# Nanobody substitutions against GlpE

The target is the bacterial thiosulfate sulfurtransferase GlpE: MNNFKRISTTDANELILRQTNLIDIRDQNSFNTRHIDNAINLNDENIESFIKEADKKIPTIVYCYHGHSSQNAAQYLSSMGFTEVYSVDGGFEDWKKSVI

The starting nanobody, numbered sequentially: DVQLVESGGGLVQPGGSLRLSCAASGRTSRIGITGWFRQAPGKEREFVVAIGLGGSTYDAVSLEGRFTISRDNAKNTVYLQINSLRPEDTAVYYCASVRFRLTEIDFTPEDFDYWGQGTLVTVSS

Predicted complex (target, then binder):
């Protein structure tokens, strides 16, 4: 079984410079208010389609509000065949404070 | 399509410890949360503790941290360590799990999809 890795927001900012699946699992209203550029808002309605269609060989970066629930989602995606999966410590609440 | 089998129940002395096991089989790749409930005689089933895929744990506040959950992924098995046992901990302990969801659950019995048969823990008085 592949395992996800935890990363800092600093490391996440570096990773998103490559081609990645950037995944926001927060609720739709929070996502629509503000999100990391190029993020996809994943929910229970679209997660099956995402898993079927996504490129599983590029890095996948998952974030939530504070970095806790994204770990569960990251592990699930790893078990579904995503080869390089990260959960962002501190979530959007910390990441939004970063330079860029 | 998921089967859960508990083991490890029995008679213990107050202040003792016990470890329960929950072995999962079948279509386990879709499980998101696994946890433990208990039902004392004449009472409703109550939440004890759960563990998510990422390793986060969820505890019932009233149980004062005496219940610790862990997982062995190689064995598809979840454990419940019960410490400082009290007579009021006497109950049938049920393993339960729910398919992975991004939406949070409230840890009520209605939120869980799969249930074991239960294992009896008796704490002597």

All structures and binding effects here come from computation rather than measurement.

## CDR1 and CDR2 near target Y76

The first design was S29E/I31L, in CDR1. S29 had grazed target Y76, S79 and M80, while I31 had no lasting contact. Relative to the start, predicted binding improved, making this the incumbent. E29 lay against target M80 and L31 stayed uninvolved, so the longer reach at 29 may have helped.

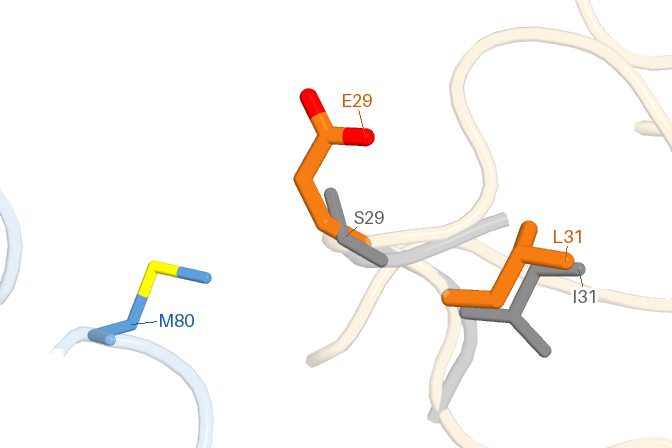
S29E/I31L near target M80, with old side chains gray, new ones orange and target residues blue. These views use one predicted model apiece and draw its polar contacts as dashes; the text counts only contacts that most of the models share.

In R30I/L53P/D111E, R30 had brushed target E48 and Y76, and D111 had no regular partner. L53 had rested on target Q75 and Y76, its backbone hydrogen-bonding to N72. The design was a predicted gain for binding and became the incumbent. P53 sat against target N72 and Q75 without that bond, I30 grazed Y76, and E111 stayed free. E29 gained a backbone hydrogen bond to target S79. Proline may have stiffened CDR2 usefully.

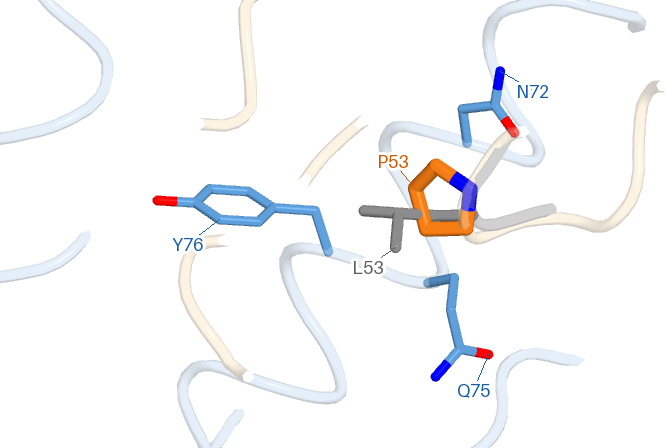
L53P beside target N72, Q75 and Y76.

## CDR3 and its neighboring loops

Y58R/R101L/L102I replaced Y58, which hydrogen-bonded to target N72, and R101, which skimmed target D44. L102 had nestled among target I25, L42, N43 and I47, its backbone bonded to D44. Under these substitutions, modelled binding was far worse. No reliable pose emerged; isoleucine's branch near the backbone may fit poorly at 102.

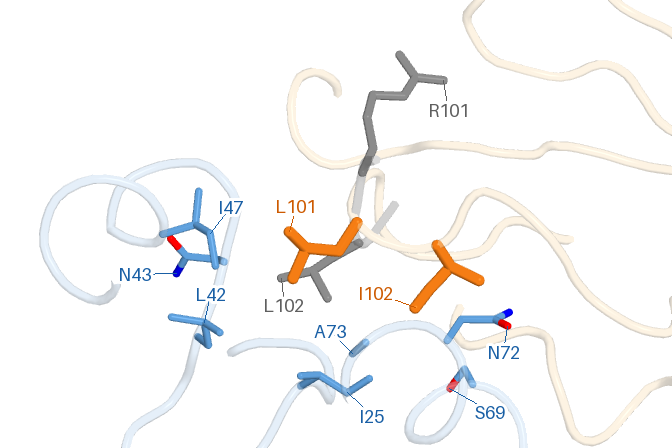
L102I/R101L with target I25, L42, N43 and I47.

L31V/G55K/F100Y changed the uninvolved L31, G55 at the edge of target N72, and F100, which lay against target N72, A73 and Y76. Judged against the incumbent, its predicted hold was much looser. The complex could not be placed with confidence. Burying a hydroxyl at 100, or crowding 55, could be responsible.

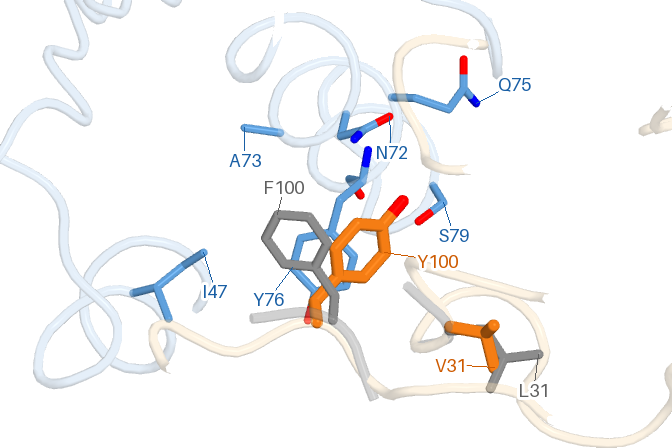
F100Y/L31V on the incumbent's pose, with target N72, A73 and Y76.

G52T/P53Y/L102F enlarged G52, which grazed target N72, P53, against target N72 and Q75, and L102, in its pocket by target I47. Predicted binding deteriorated sharply. With no dependable pose, overcrowding remained only a plausible explanation.

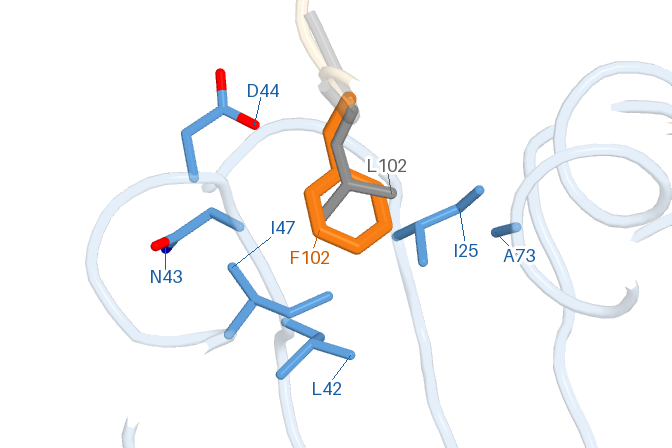
L102F among target I25, L42, D44 and I47.

E29T/R101L/L102I altered E29, which met target S79 and M80, and repeated the earlier CDR3 pair beside target D44. It was a large computed loss for binding. Again the pose was unresolved, casting suspicion on R101L/L102I without separating the two.

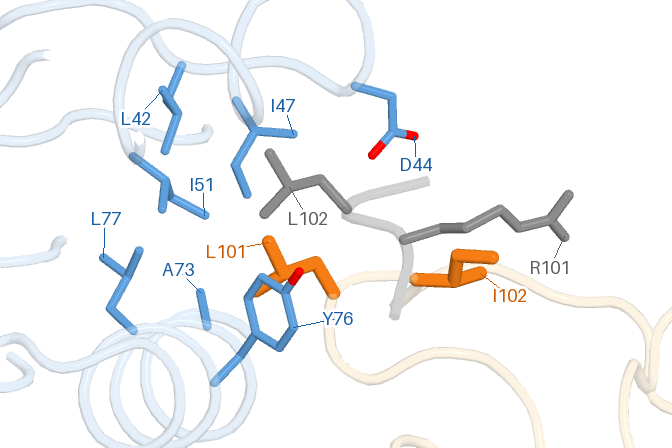
L102I/R101L on the incumbent's pose, with target L42, D44 and I47.

## CDR2 around target N72

In I30L/S56K/Y58L, I30 had brushed target Y76, S56 had skimmed H68 and N72, and Y58 had bonded to N72. Predicted binding was far worse. The pose shifted, L30 made no lasting contact, and E29 lost its bond to target S79. L58 touched target H68, while K56 lay against R6, G67 and H68 and bonded through its backbone to Q71. Repulsion between K56 and target R6 may have contributed.

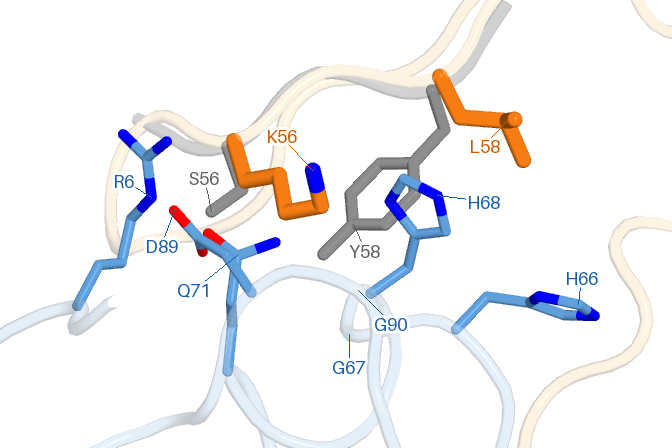
S56K/Y58L near target R6, H68 and Q71, with the old binder laid onto the new pose.

P53L/G54H/S56Y changed three neighbors of target N72, including G54, whose backbone hydrogen-bonded to it. The variant's modelled hold was much looser. L53 recovered its original contacts, and H54 met target F4, Q71 and N72, bonding to N72 through both backbone and side chain. However, Y56 found no partner and Y58 lost its bond. The added bulk may have disturbed the loop's seating.

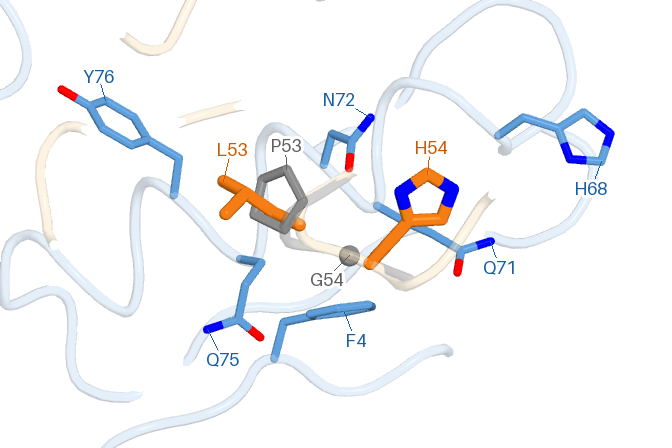
G54H/P53L with target F4, Q71, N72 and Q75.

P53K/G54K/Y58H also replaced residues engaging target N72. Against the incumbent, predicted binding deteriorated greatly. K53 and H58 lacked steady partners, K54 touched target N72 without the backbone bond, and E29's bond to target S79 disappeared. This uncharged patch probably offered lysines little compensation for shedding water.

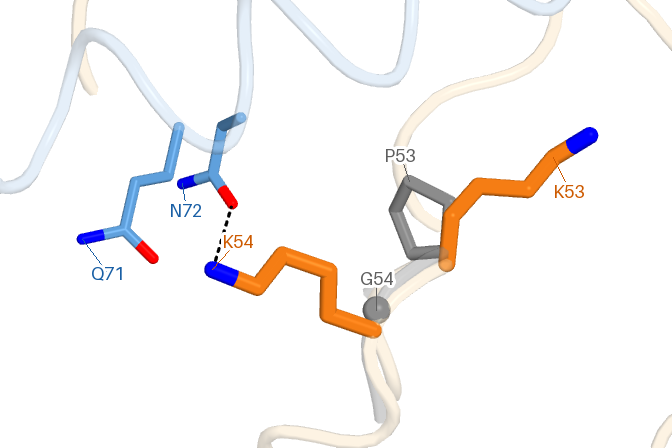
G54K/P53K near target Q71 and N72, with the old binder laid onto the new pose.

G54F/Y58L/L102S changed two hydrogen-bond partners of target N72 and the leucine beside target I47. It was a heavy predicted loss. No trustworthy pose resulted; phenylalanine may have crowded 54 while serine left the pocket at 102 underfilled.

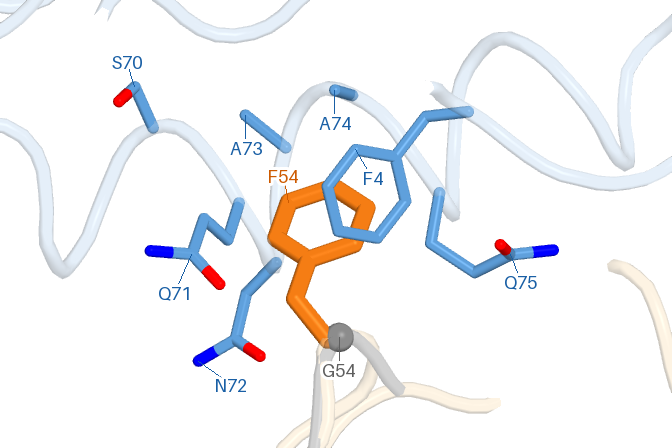
G54F on the incumbent's pose, with target F4, Q71, N72 and Q75.

I30R/T34S/P53L reverted I30, near target Y76, and P53, against N72 and Q75, and trimmed the uninvolved T34. Computed binding was worse. R30 formed a salt bridge with target E48, L53 regained its bond to N72 and contact with Y76, and S34 stayed free. Meanwhile E29 and Y58 lost their hydrogen bonds, suggesting that local gains came at a cost elsewhere.

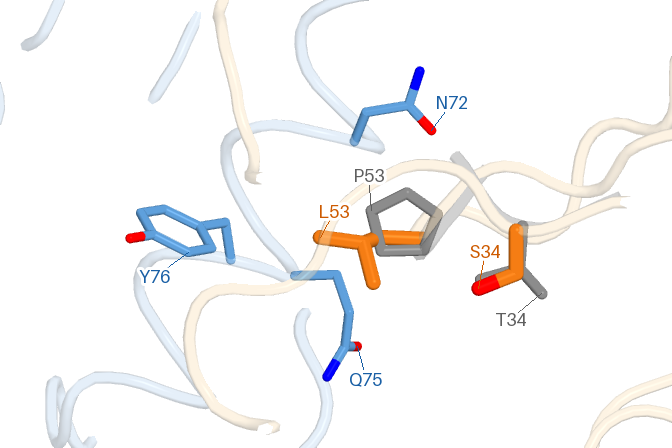
P53L/T34S with target N72, Q75 and Y76.

## Between target N72 and D44

G54L/F100Q replaced the glycine bonded to target N72 and the ring resting on N72, A73 and Y76. The predicted hold was far looser. The nanobody docked differently, with L54 among target L42, N43, D44, I47 and A73, roughly where L102 had been. Q100 touched target E48 and hydrogen-bonded to Y76. The original arrangement apparently suited a small 54 and a nonpolar 100.

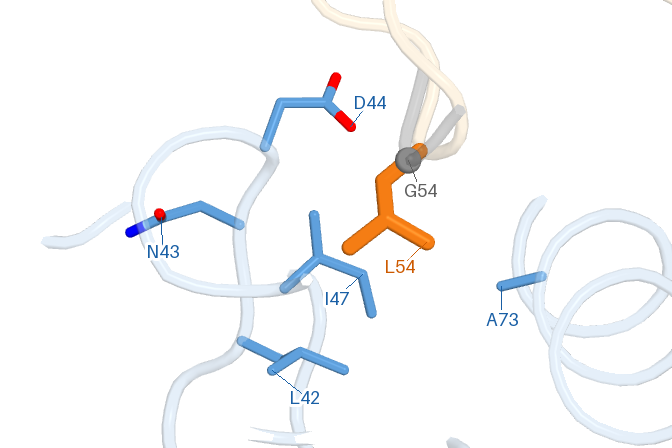
G54L among target L42, D44, I47 and A73, with the old binder laid onto the new pose.

In S56I/Y58P/T103R, S56 had skimmed target H68 and N72, Y58 had bonded to N72, and T103 had bonded to D44 through backbone and side chain. Predicted binding improved, and this became the incumbent. I56 settled against target H68, Q71 and N72, adding a backbone bond to N72. P58 had no regular contact, and R103 kept only the backbone bond to target D44. Closer packing at 56 probably outweighed the lost side-chain bonds, though no substitution was isolated.

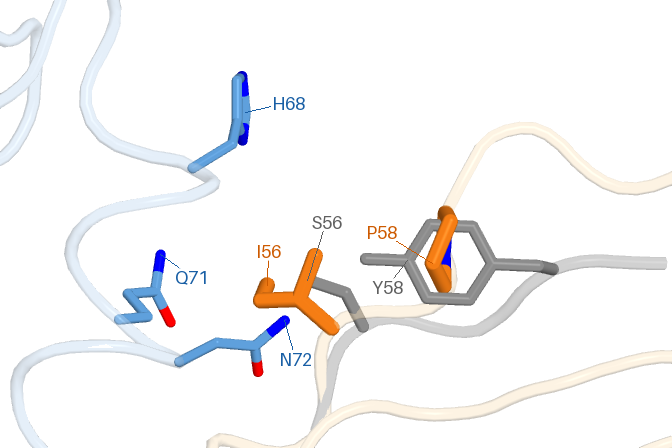
S56I/Y58P beside target H68, Q71 and N72.

## The pocket by target I47 and its surroundings

G52L/P53V/L102T changed G52 and P53, both beside target N72, and L102, against target I25, L42, N43 and I47. It was a large predicted loss. The pose was uncertain; threonine may have been too short and polar for the pocket, or leucine too bulky at 52.

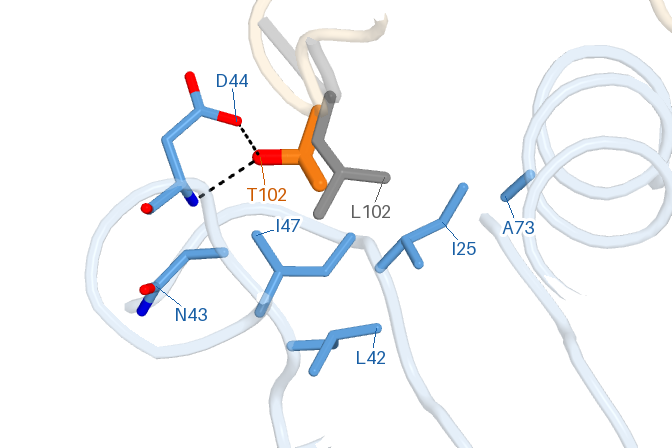
L102T among target I25, L42, D44 and I47.

F100H/R101P/L102F rewrote the CDR3 stretch in which F100 touched target I47, N72, A73 and Y76, R101 grazed D44, and L102 filled the pocket. Modelled binding was far worse. No convincing pose was found. Proline could have bent the loop while both nonpolar contacts were being altered.

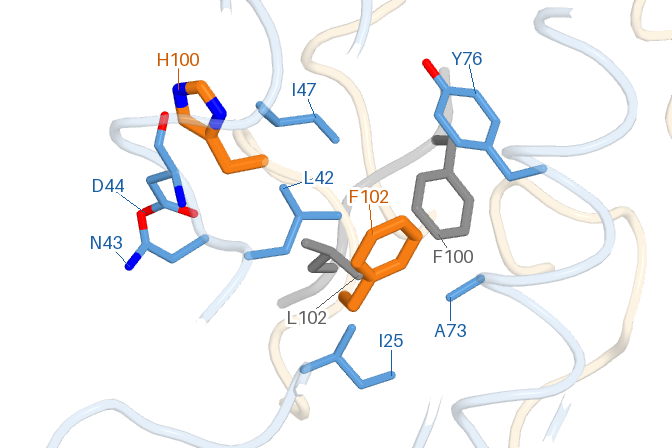
L102F/F100H with target L42, I47, A73 and Y76.

E29K/P53V/L102H changed residues meeting target S79, Q75 and I47, respectively. Its predicted hold was much looser than the incumbent's. No placement was reliable enough to explain why, although a polar ring seemed ill suited to the pocket at 102.

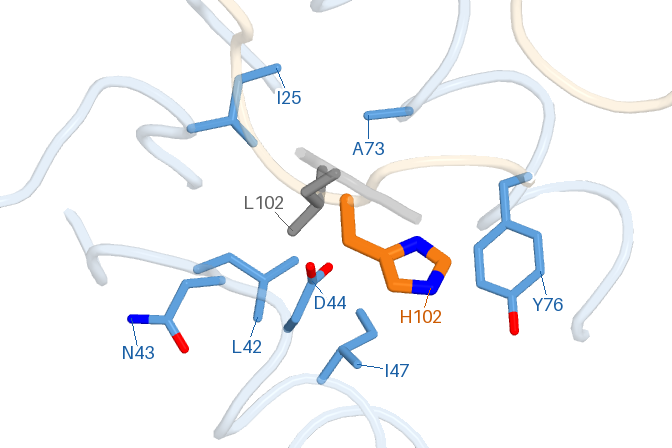
L102H among target I25, L42, D44 and I47.

I30M/L102K replaced I30, at the fringe of target Y76, and the pocket leucine. Predicted binding deteriorated severely. The nanobody moved to another site, where M30 touched target L17 and K102 met T10 and formed salt bridges with D11 and E14. The largely nonpolar pocket probably could not accommodate a charge.

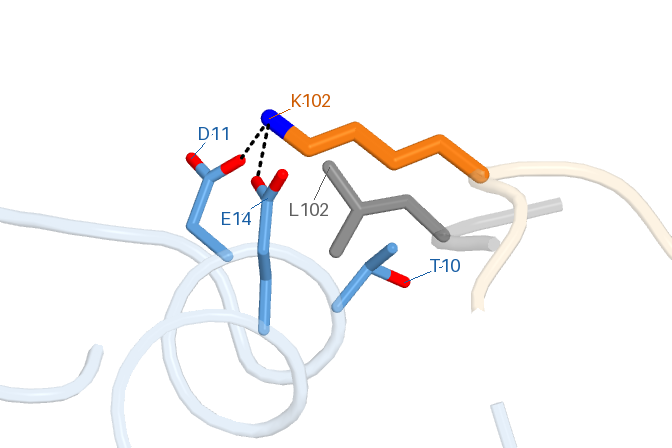
L102K near target T10, D11 and E14, with the old binder laid onto the new pose.

## Backbone bonds to target N72 and D44

In G52S/G54A/R103L, G52 had grazed target N72, while the backbones of G54 and R103 had bonded to target N72 and D44, respectively. The design was a predicted loss. Both backbone bonds survived, S52 bonded to target N72, A54 met F4, Q71 and N72, and binder R99 gained a salt bridge with target E48. However, I56 lost its bond to target N72, and F100 its contact with target I47. Even small side chains may have displaced the loops.

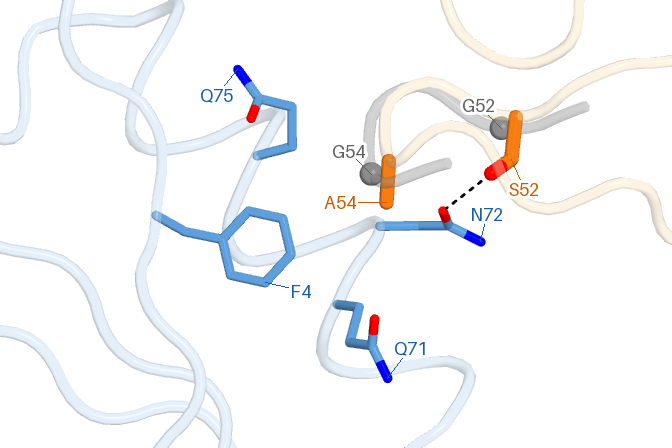
G52S/G54A with target F4, Q71, N72 and Q75.

## What GlpE asks of a binder

The best design combined S29E/I31L, R30I/L53P/D111E and S56I/Y58P/T103R. Its predicted binding was far better than the start's, with a confidently modelled interface.

Its sequence: DVQLVESGGGLVQPGGSLRLSCAASGRTEILGITGWFRQAPGKEREFVVAIGPGGITPDAVSLEGRFTISRDNAKNTVYLQINSLRPEDTAVYYCASVRFRLREIDFTPEEFDYWGQGTLVTVSS

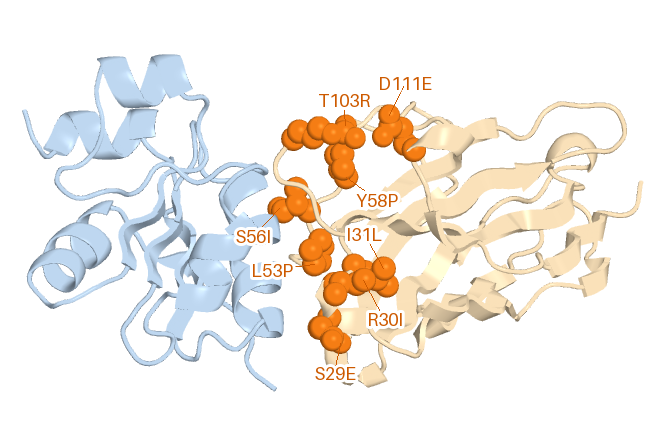
The final complex, with target pale blue, binder pale orange and side chains differing from the start as orange spheres.

The predictions favor two nonpolar CDR3 anchors: F100 against target I47, N72, A73 and Y76, and L102 among target I25, L42, N43 and I47. Every design replacing either fared far worse, though always with other substitutions present. Target D44 took backbone bonds from 102 and 103, and the latter persisted with threonine, arginine or leucine.

Around target N72, they favor a compact CDR2: glycines at 52 and 54, proline at 53 and isoleucine at 56, with 54 and 56 bonding through the backbone. Y58 was dispensable in that setting. At the rim, they favor retaining E29, whose backbone bonded to target S79.

The predictions argue against bulk at 52 and 54, lysines in CDR2, and polar or reshaped side chains at 100 and 102. Extra hydrogen bonds and salt bridges were poor guides when they came with a shifted pose or lost contacts elsewhere.